Q: How does a nanobody grip a surface where acidic side chains and exposed strand backbone lie beside a hydrophobic patch? That is the problem at this site on glycine cleavage system H protein.

Target: MSIPTDRTYSETHEWLKVEGDVLTIGLTSYAVDQLTDVTFAEMQPVGTEIGAGDSIGEVESVKTSSDVYSPVGGEIIEVNDEVESSPEILNSDPFEAGWLVKIKISDQGSLGDAMDAEAYSASIA

Starting nanobody: QVQLQESGGGLEQAGDSLRLSCAASGLTFSSSARGWFRQAPGKEREFVAYISSFSGRTYYTNSVKGRFTISRDNAKNTVYLQMNSLKPEDTAVYYCARIGQFFDEETGAPADYWGQGTQVTVSS

A: It has to offset the water those polar groups lose while fitting the nonpolar surface. All structures and outcomes here are computed, with no experimental check. Numbering is sequential along each chain, without an antibody scheme. Each round mutates the template, the best binder so far.

Q: Binder Ser53, in CDR2, hydrogen-bonds to target Ser55 and Asp67. In CDR3, Ile99 and Phe103 bond through their backbones to target Tyr69 and Ser65. Would S53N+I99M+F103Q be preferred over the template?

A: No, the template is predicted to bind better. The variant has no reliable pose. Asparagine may be too long for serine's place, but the mutations cannot be separated.

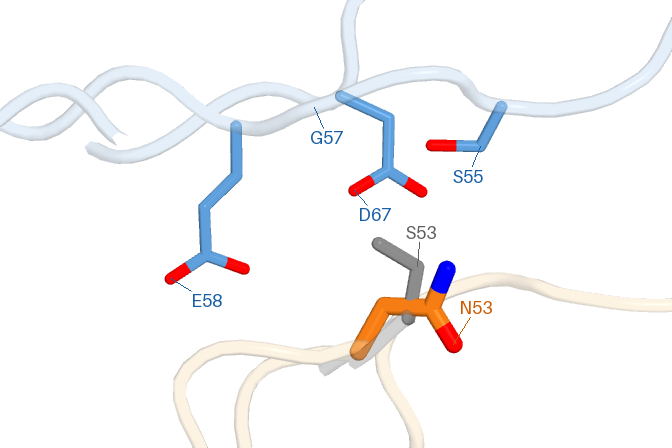
S53N near target Ser55, Glu58 and Asp67, with the old side chain gray, the new one orange and target residues blue. Only one of the repeated predictions is pictured each time, with dashes for its possible hydrogen bonds; the text follows the consensus of the predictions, so the two can differ.

Q: Binder Thr28, in CDR1, grazes target Gly51 through Asp54, and Tyr59, in CDR2, bonds to target Glu60. Phe102, in CDR3, lies against target His13, Ala31, Gln34 and Leu35. Would ordering T28D+Y59T+F102Y give me a better binder?

A: No, a far worse one in the prediction, with no dependable placement. Threonine may fall short of Glu60, and tyrosine's hydroxyl may suit that partly hydrophobic patch poorly.

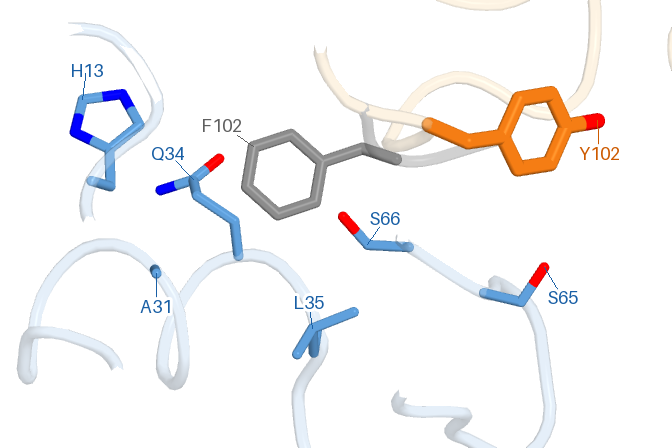
F102Y beside target His13, Ala31, Gln34 and Leu35.

Q: Binder Ser52, in CDR2, hydrogen-bonds to target Glu58. What is the expected outcome of S52R?

A: Probably unchanged binding. Arginine rests against target Glu58 and Ser65 and forms a salt bridge with Glu60. Backbone bonds from binder Ser31 and Ile99 disappear, perhaps cancelling the gain.

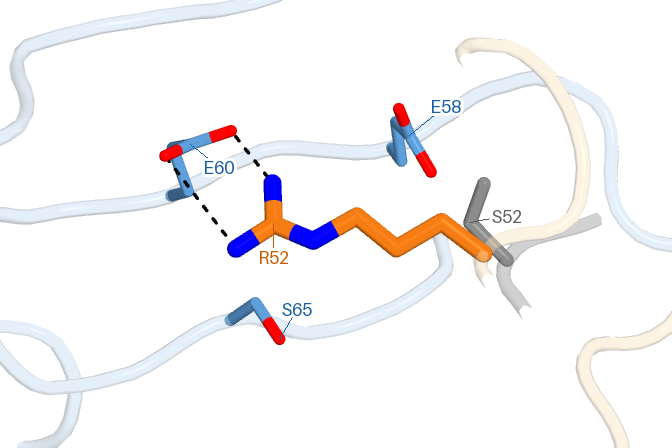
S52R with target Glu58, Glu60 and Ser65.

Q: Binder Phe103 pairs backbone to backbone with target Ser65. Does F103M reduce binding?

A: No, predicted binding holds. Methionine's backbone bonds to target Thr64 instead, suggesting that an aromatic ring is not essential here.

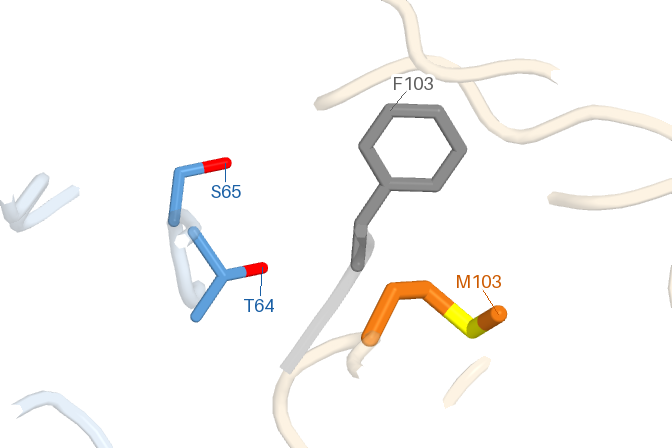
F103M near target Thr64 and Ser65.

Q: Binder Ser32, in CDR1, brushes target Ser55, Asp67 and Tyr69. The binder's own Ser55, in CDR2, hydrogen-bonds to target Glu58. Does S32R+S55D help or hurt?

A: It is predicted to hurt, and the pose becomes uncertain. Aspartate could repel Glu58, though arginine's bulk may also matter.

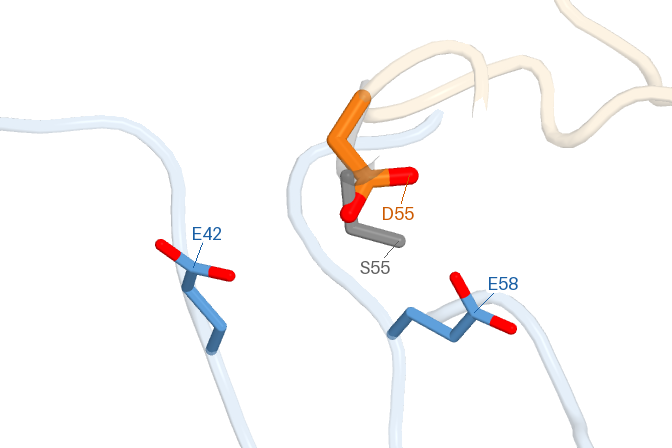
S55D near target Glu42 and Glu58.

Q: Binder Ser55 holds target Glu58, and Phe102 covers the patch around target Leu35. Does S55A+F102Y make the binder less effective?

A: Yes, less effective in the model, with no clear pose. Alanine removes a hydroxyl from an acidic partner, while tyrosine adds one to the patch. Either could be costly.

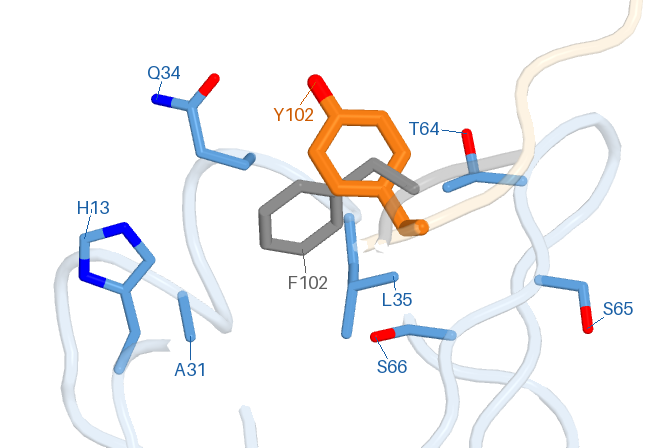
F102Y near target His13, Leu35 and Ser66.

Q: Binder Gln101, in CDR3, touches target Thr12 and bonds to its backbone. Would Q101P be preferred?

A: No, neither is predicted to bind better. Proline still touches Thr12 without the bond, so that bond seems dispensable. Elsewhere, binder Arg57 gains bonds to the target backbone, while Ser31 and Ser52 lose bonds.

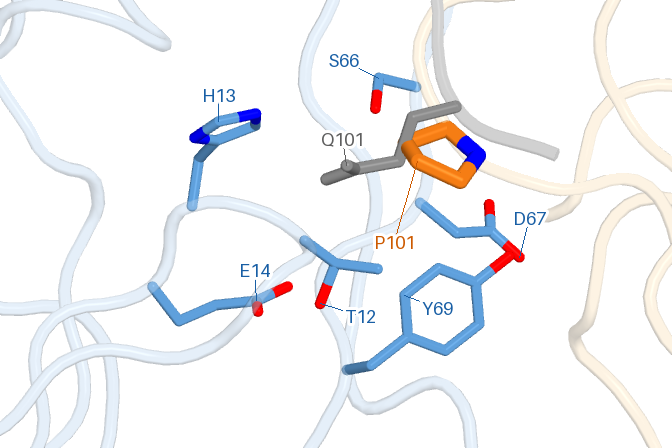
Q101P near target Thr12, His13 and Tyr69.

Q: Binder Ser30 and Tyr50 only skim target Asp54 and Ser65, respectively, while Ser53 bonds to target Ser55 and Asp67. Would ordering S30A+Y50D+S53K give me a better binder?

A: No, a worse one is expected, and its placement is unresolved. Lysine may not fit despite its complementary charge, and aspartate brings negative charge toward an acidic surface.

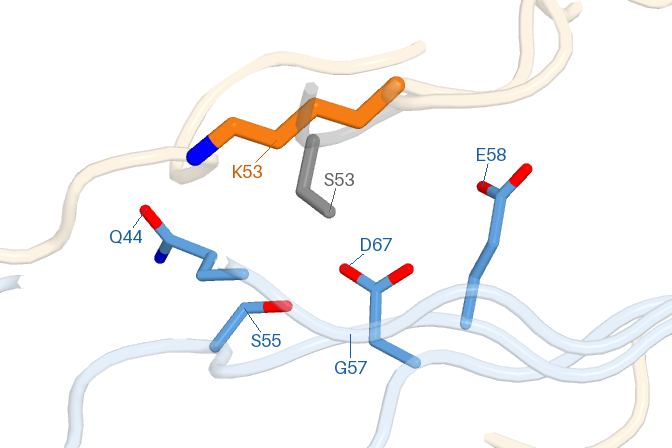
S53K near target Ser55, Glu58 and Asp67.

Q: Binder Ser32 lightly touches the target, Gln101 bonds to target Thr12, and Pro110, in CDR3, makes no lasting contact. What should I expect from S32N+Q101P+P110G?

A: Probably diminished binding, with no trustworthy pose. Q101P was tolerated alone, so suspicion falls on the other mutations or the combination. Glycine might loosen the loop.

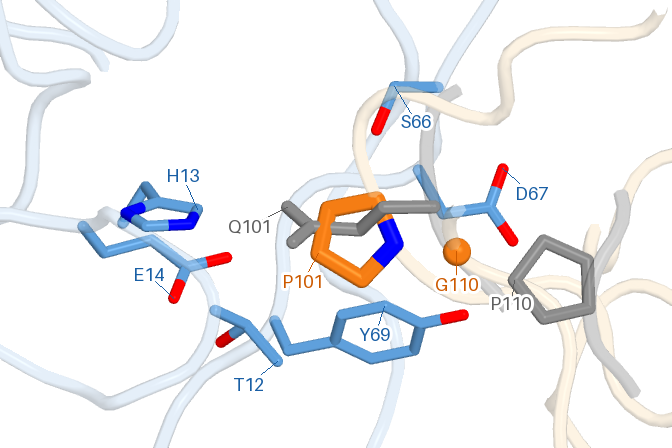
Q101P and P110G, with target Thr12, His13 and Tyr69.

Q: Binder Leu27, in CDR1, has no steady contact. Phe54, in CDR2, covers target Glu42, Met43, Gln44, Gly57 and Glu58, and Phe103 pairs with target Ser65. Does L27H+F54L+F103W reduce binding?

A: No, predicted binding increases, and this becomes the template. His27 grazes target Ala52 and Asp54. Leu54 keeps most of the packing and adds a backbone bond to Glu58, while Trp103 preserves the Ser65 pairing. The loops may sit better, but no single mutation can be credited.

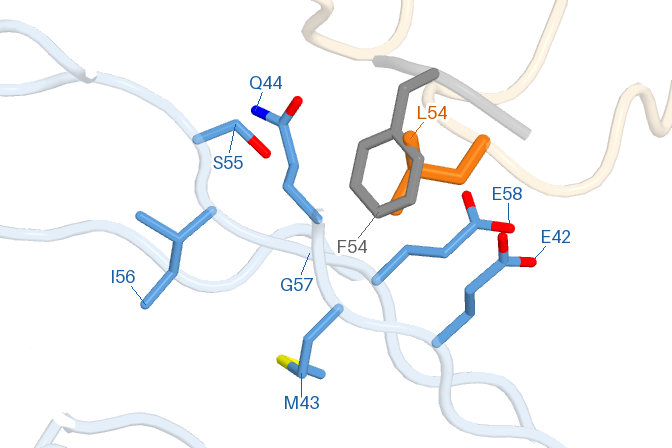
F54L against target Glu42, Met43, Gly57 and Glu58.

Q: Binder Gln101 still bonds to target Thr12 and now also touches Tyr69. Does Q101L help or hurt?

A: It hurts in the prediction. Leucine shifts to target His13, Ala31 and Gln34, and binder Phe102 loses its packing against target Ser66. On this template, leucine may be competing for its neighbour's patch.

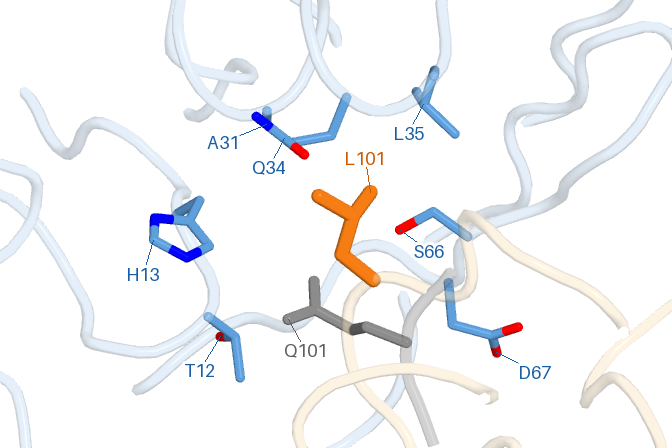
Q101L near target Thr12, His13, Ala31 and Gln34.

Q: In CDR3, Arg98 leans on target Tyr69, Phe102 fills the patch around target Leu35, and Asp104 brushes target Lys63 and Thr64. Does R98F+F102H+D104R make the binder less effective?

A: Yes, far less effective as modelled, with no reliable pose. Histidine is more polar than the ring it replaces, and Arg104 could repel Lys63.

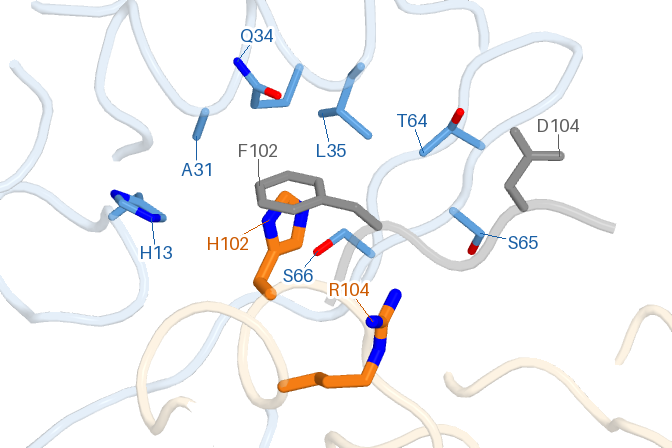
F102H and D104R laid onto the earlier design's pose, near target His13, Leu35 and Thr64.

Q: Binder Ser53 now bonds to target Glu58 and Asp67. Arg57, in CDR2, forms a salt bridge with target Glu60 and bonds to the Val62 backbone. Would S53Y+R57A be preferred?

A: No, the template is predicted to bind far better. The variant's placement is uncertain. Alanine cannot make the salt bridge, and tyrosine probably crowds serine's space.

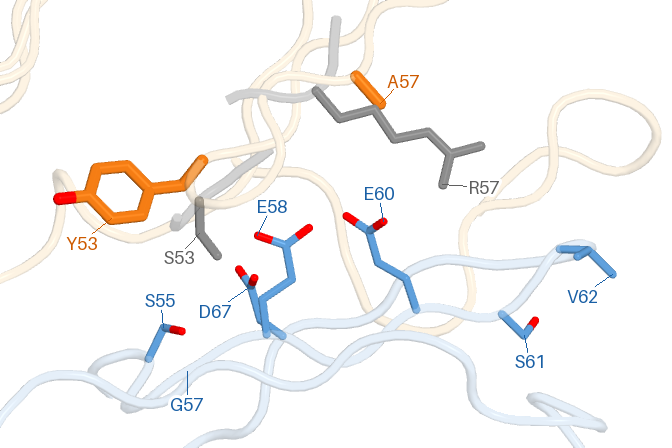
S53Y and R57A near target Glu58, Glu60, Val62 and Asp67.

Q: Binder Tyr50 now bonds to target Ser65, Leu54 lies over the surface around target Gly57, and Gln101 meets target Thr12 and Tyr69. Would ordering Y50H+L54W+Q101E give me a better binder?

A: No, a much worse one is predicted, without a settled pose. Tryptophan may be oversized, and glutamate adds charge that an acidic target could resist.

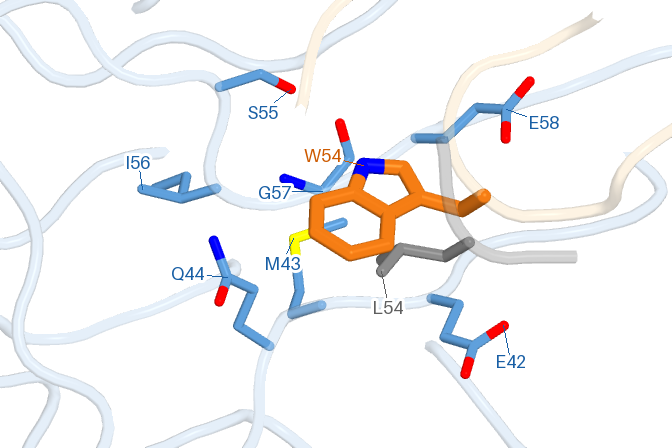
L54W near target Glu42, Met43, Gln44 and Gly57.

Q: Binder Glu105, in CDR3, makes only slight contact with target Val62 and Lys63. What is the expected outcome of E105R?

A: Probably improved binding, and it joins the template. Arginine forms a salt bridge with target Glu60 and bonds to the backbone of Ser61, Val62 and Lys63. Its positive, hydrogen-donating tip likely suits the acid and the loop's carbonyls, which glutamate cannot satisfy.

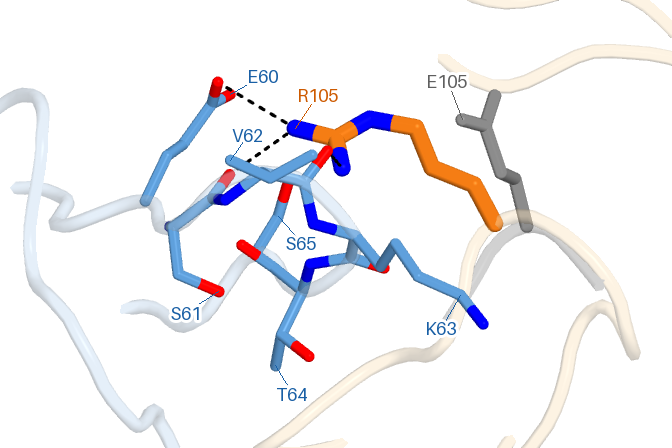
E105R with target Glu60, Ser61, Val62 and Lys63.

Q: Binder Ser52 now just grazes target Glu58, Tyr59 bonds to target Glu60, and Asp104 skims target Lys63. Does S52Y+Y59F+D104T reduce binding?

A: Yes, predicted binding drops sharply, and no convincing pose emerges. Phenylalanine lacks the hydroxyl that held Glu60. A rigid ring at 52 may also fit less easily than flexible arginine did.

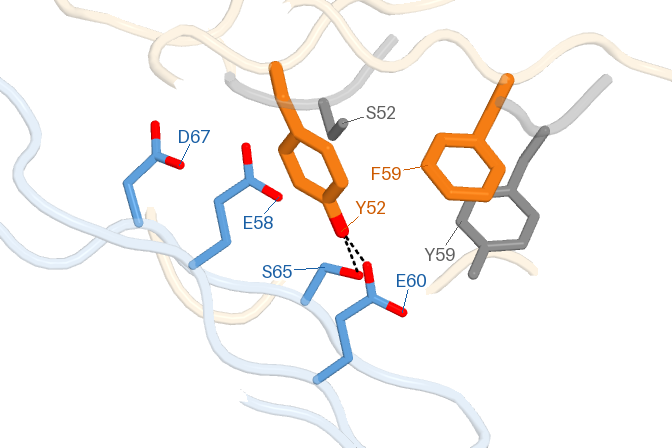
S52Y and Y59F near target Glu58, Glu60 and Ser65.

Q: Binder Leu54 now touches target Gln44 and Gly57, with a backbone bond to Glu58. Gln101 still meets target Thr12 and Tyr69. Does L54F+Q101L help or hurt?

A: It is predicted to help, and both mutations enter the template. The restored Phe54 spreads across target Glu42, Met43, Gln44, Gly57 and Glu58. Leu101 stays against Thr12 and Tyr69, clear of binder Phe102's patch. Since Q101L alone lost earlier, its effect may depend on Phe54 or Arg105, or Phe54 may supply the gain.

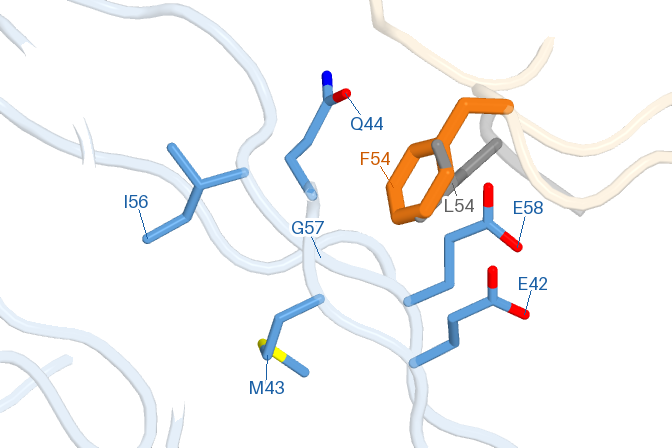
L54F against target Glu42, Met43, Gln44, Gly57 and Glu58.

Q: Binder Ala109, in CDR3, has no steady target contact. Does A109Y make the binder less effective?

A: Yes, far less effective in the prediction. Tyrosine makes no steady contact either, so direct contacts do not explain it. Binder Ser32 and Ser53 lose bonds to target Tyr69 and Glu58, hinting that the added bulk shifts the loops.

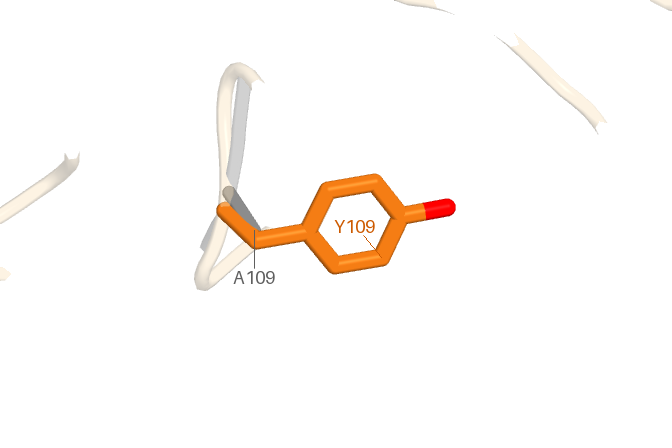
A109Y, with no target residue close enough to be drawn.

Q: Which design is best overall?

A: The one carrying L27H+Q101L+F103W+E105R. It is predicted to bind far better than the starting nanobody, with a confidently modelled interface.

Final sequence: QVQLQESGGGLEQAGDSLRLSCAASGHTFSSSARGWFRQAPGKEREFVAYISSFSGRTYYTNSVKGRFTISRDNAKNTVYLQMNSLKPEDTAVYYCARIGLFWDRETGAPADYWGQGTQVTVSS

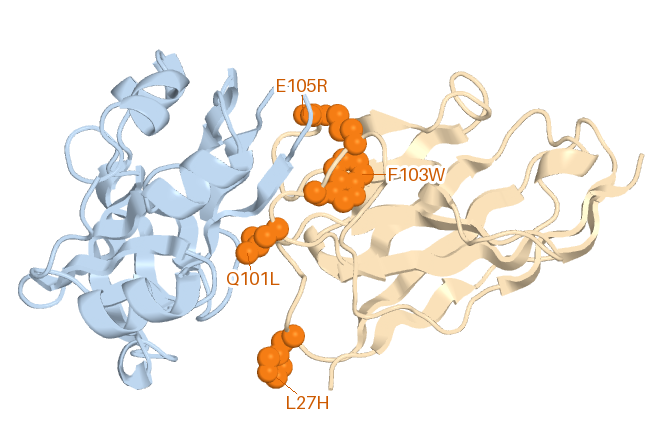
The final complex, with the target pale blue, the binder pale orange and side chains that differ from the start as orange spheres.

Q: What does this target want from a binder?

A: The predictions favor hydrogen-bond donors facing its acids. Binder Ser53 and Ser55 hold target Glu58, with Ser53 also reaching Asp67. Binder Arg57, Tyr59 and Arg105 surround target Glu60, and Arg105 also grips the adjoining loop's backbone. That arginine is the only gain traced to a single mutation.

They also favor hydrophobic packing on either side, with binder Phe54 over target Glu42 through Gln44, and Phe102 against target His13, Ala31, Gln34 and Leu35. Binder Trp103 pairs with the backbone of target Ser65, while leucine at 101 seems to suit only some contexts.

They disfavor bulk at binder position 109. Larger residues at 53, more polar rings at 102, new acids near the interface and loss of the donors at 55, 57 or 59 also look best avoided, though those changes appear only in combinations.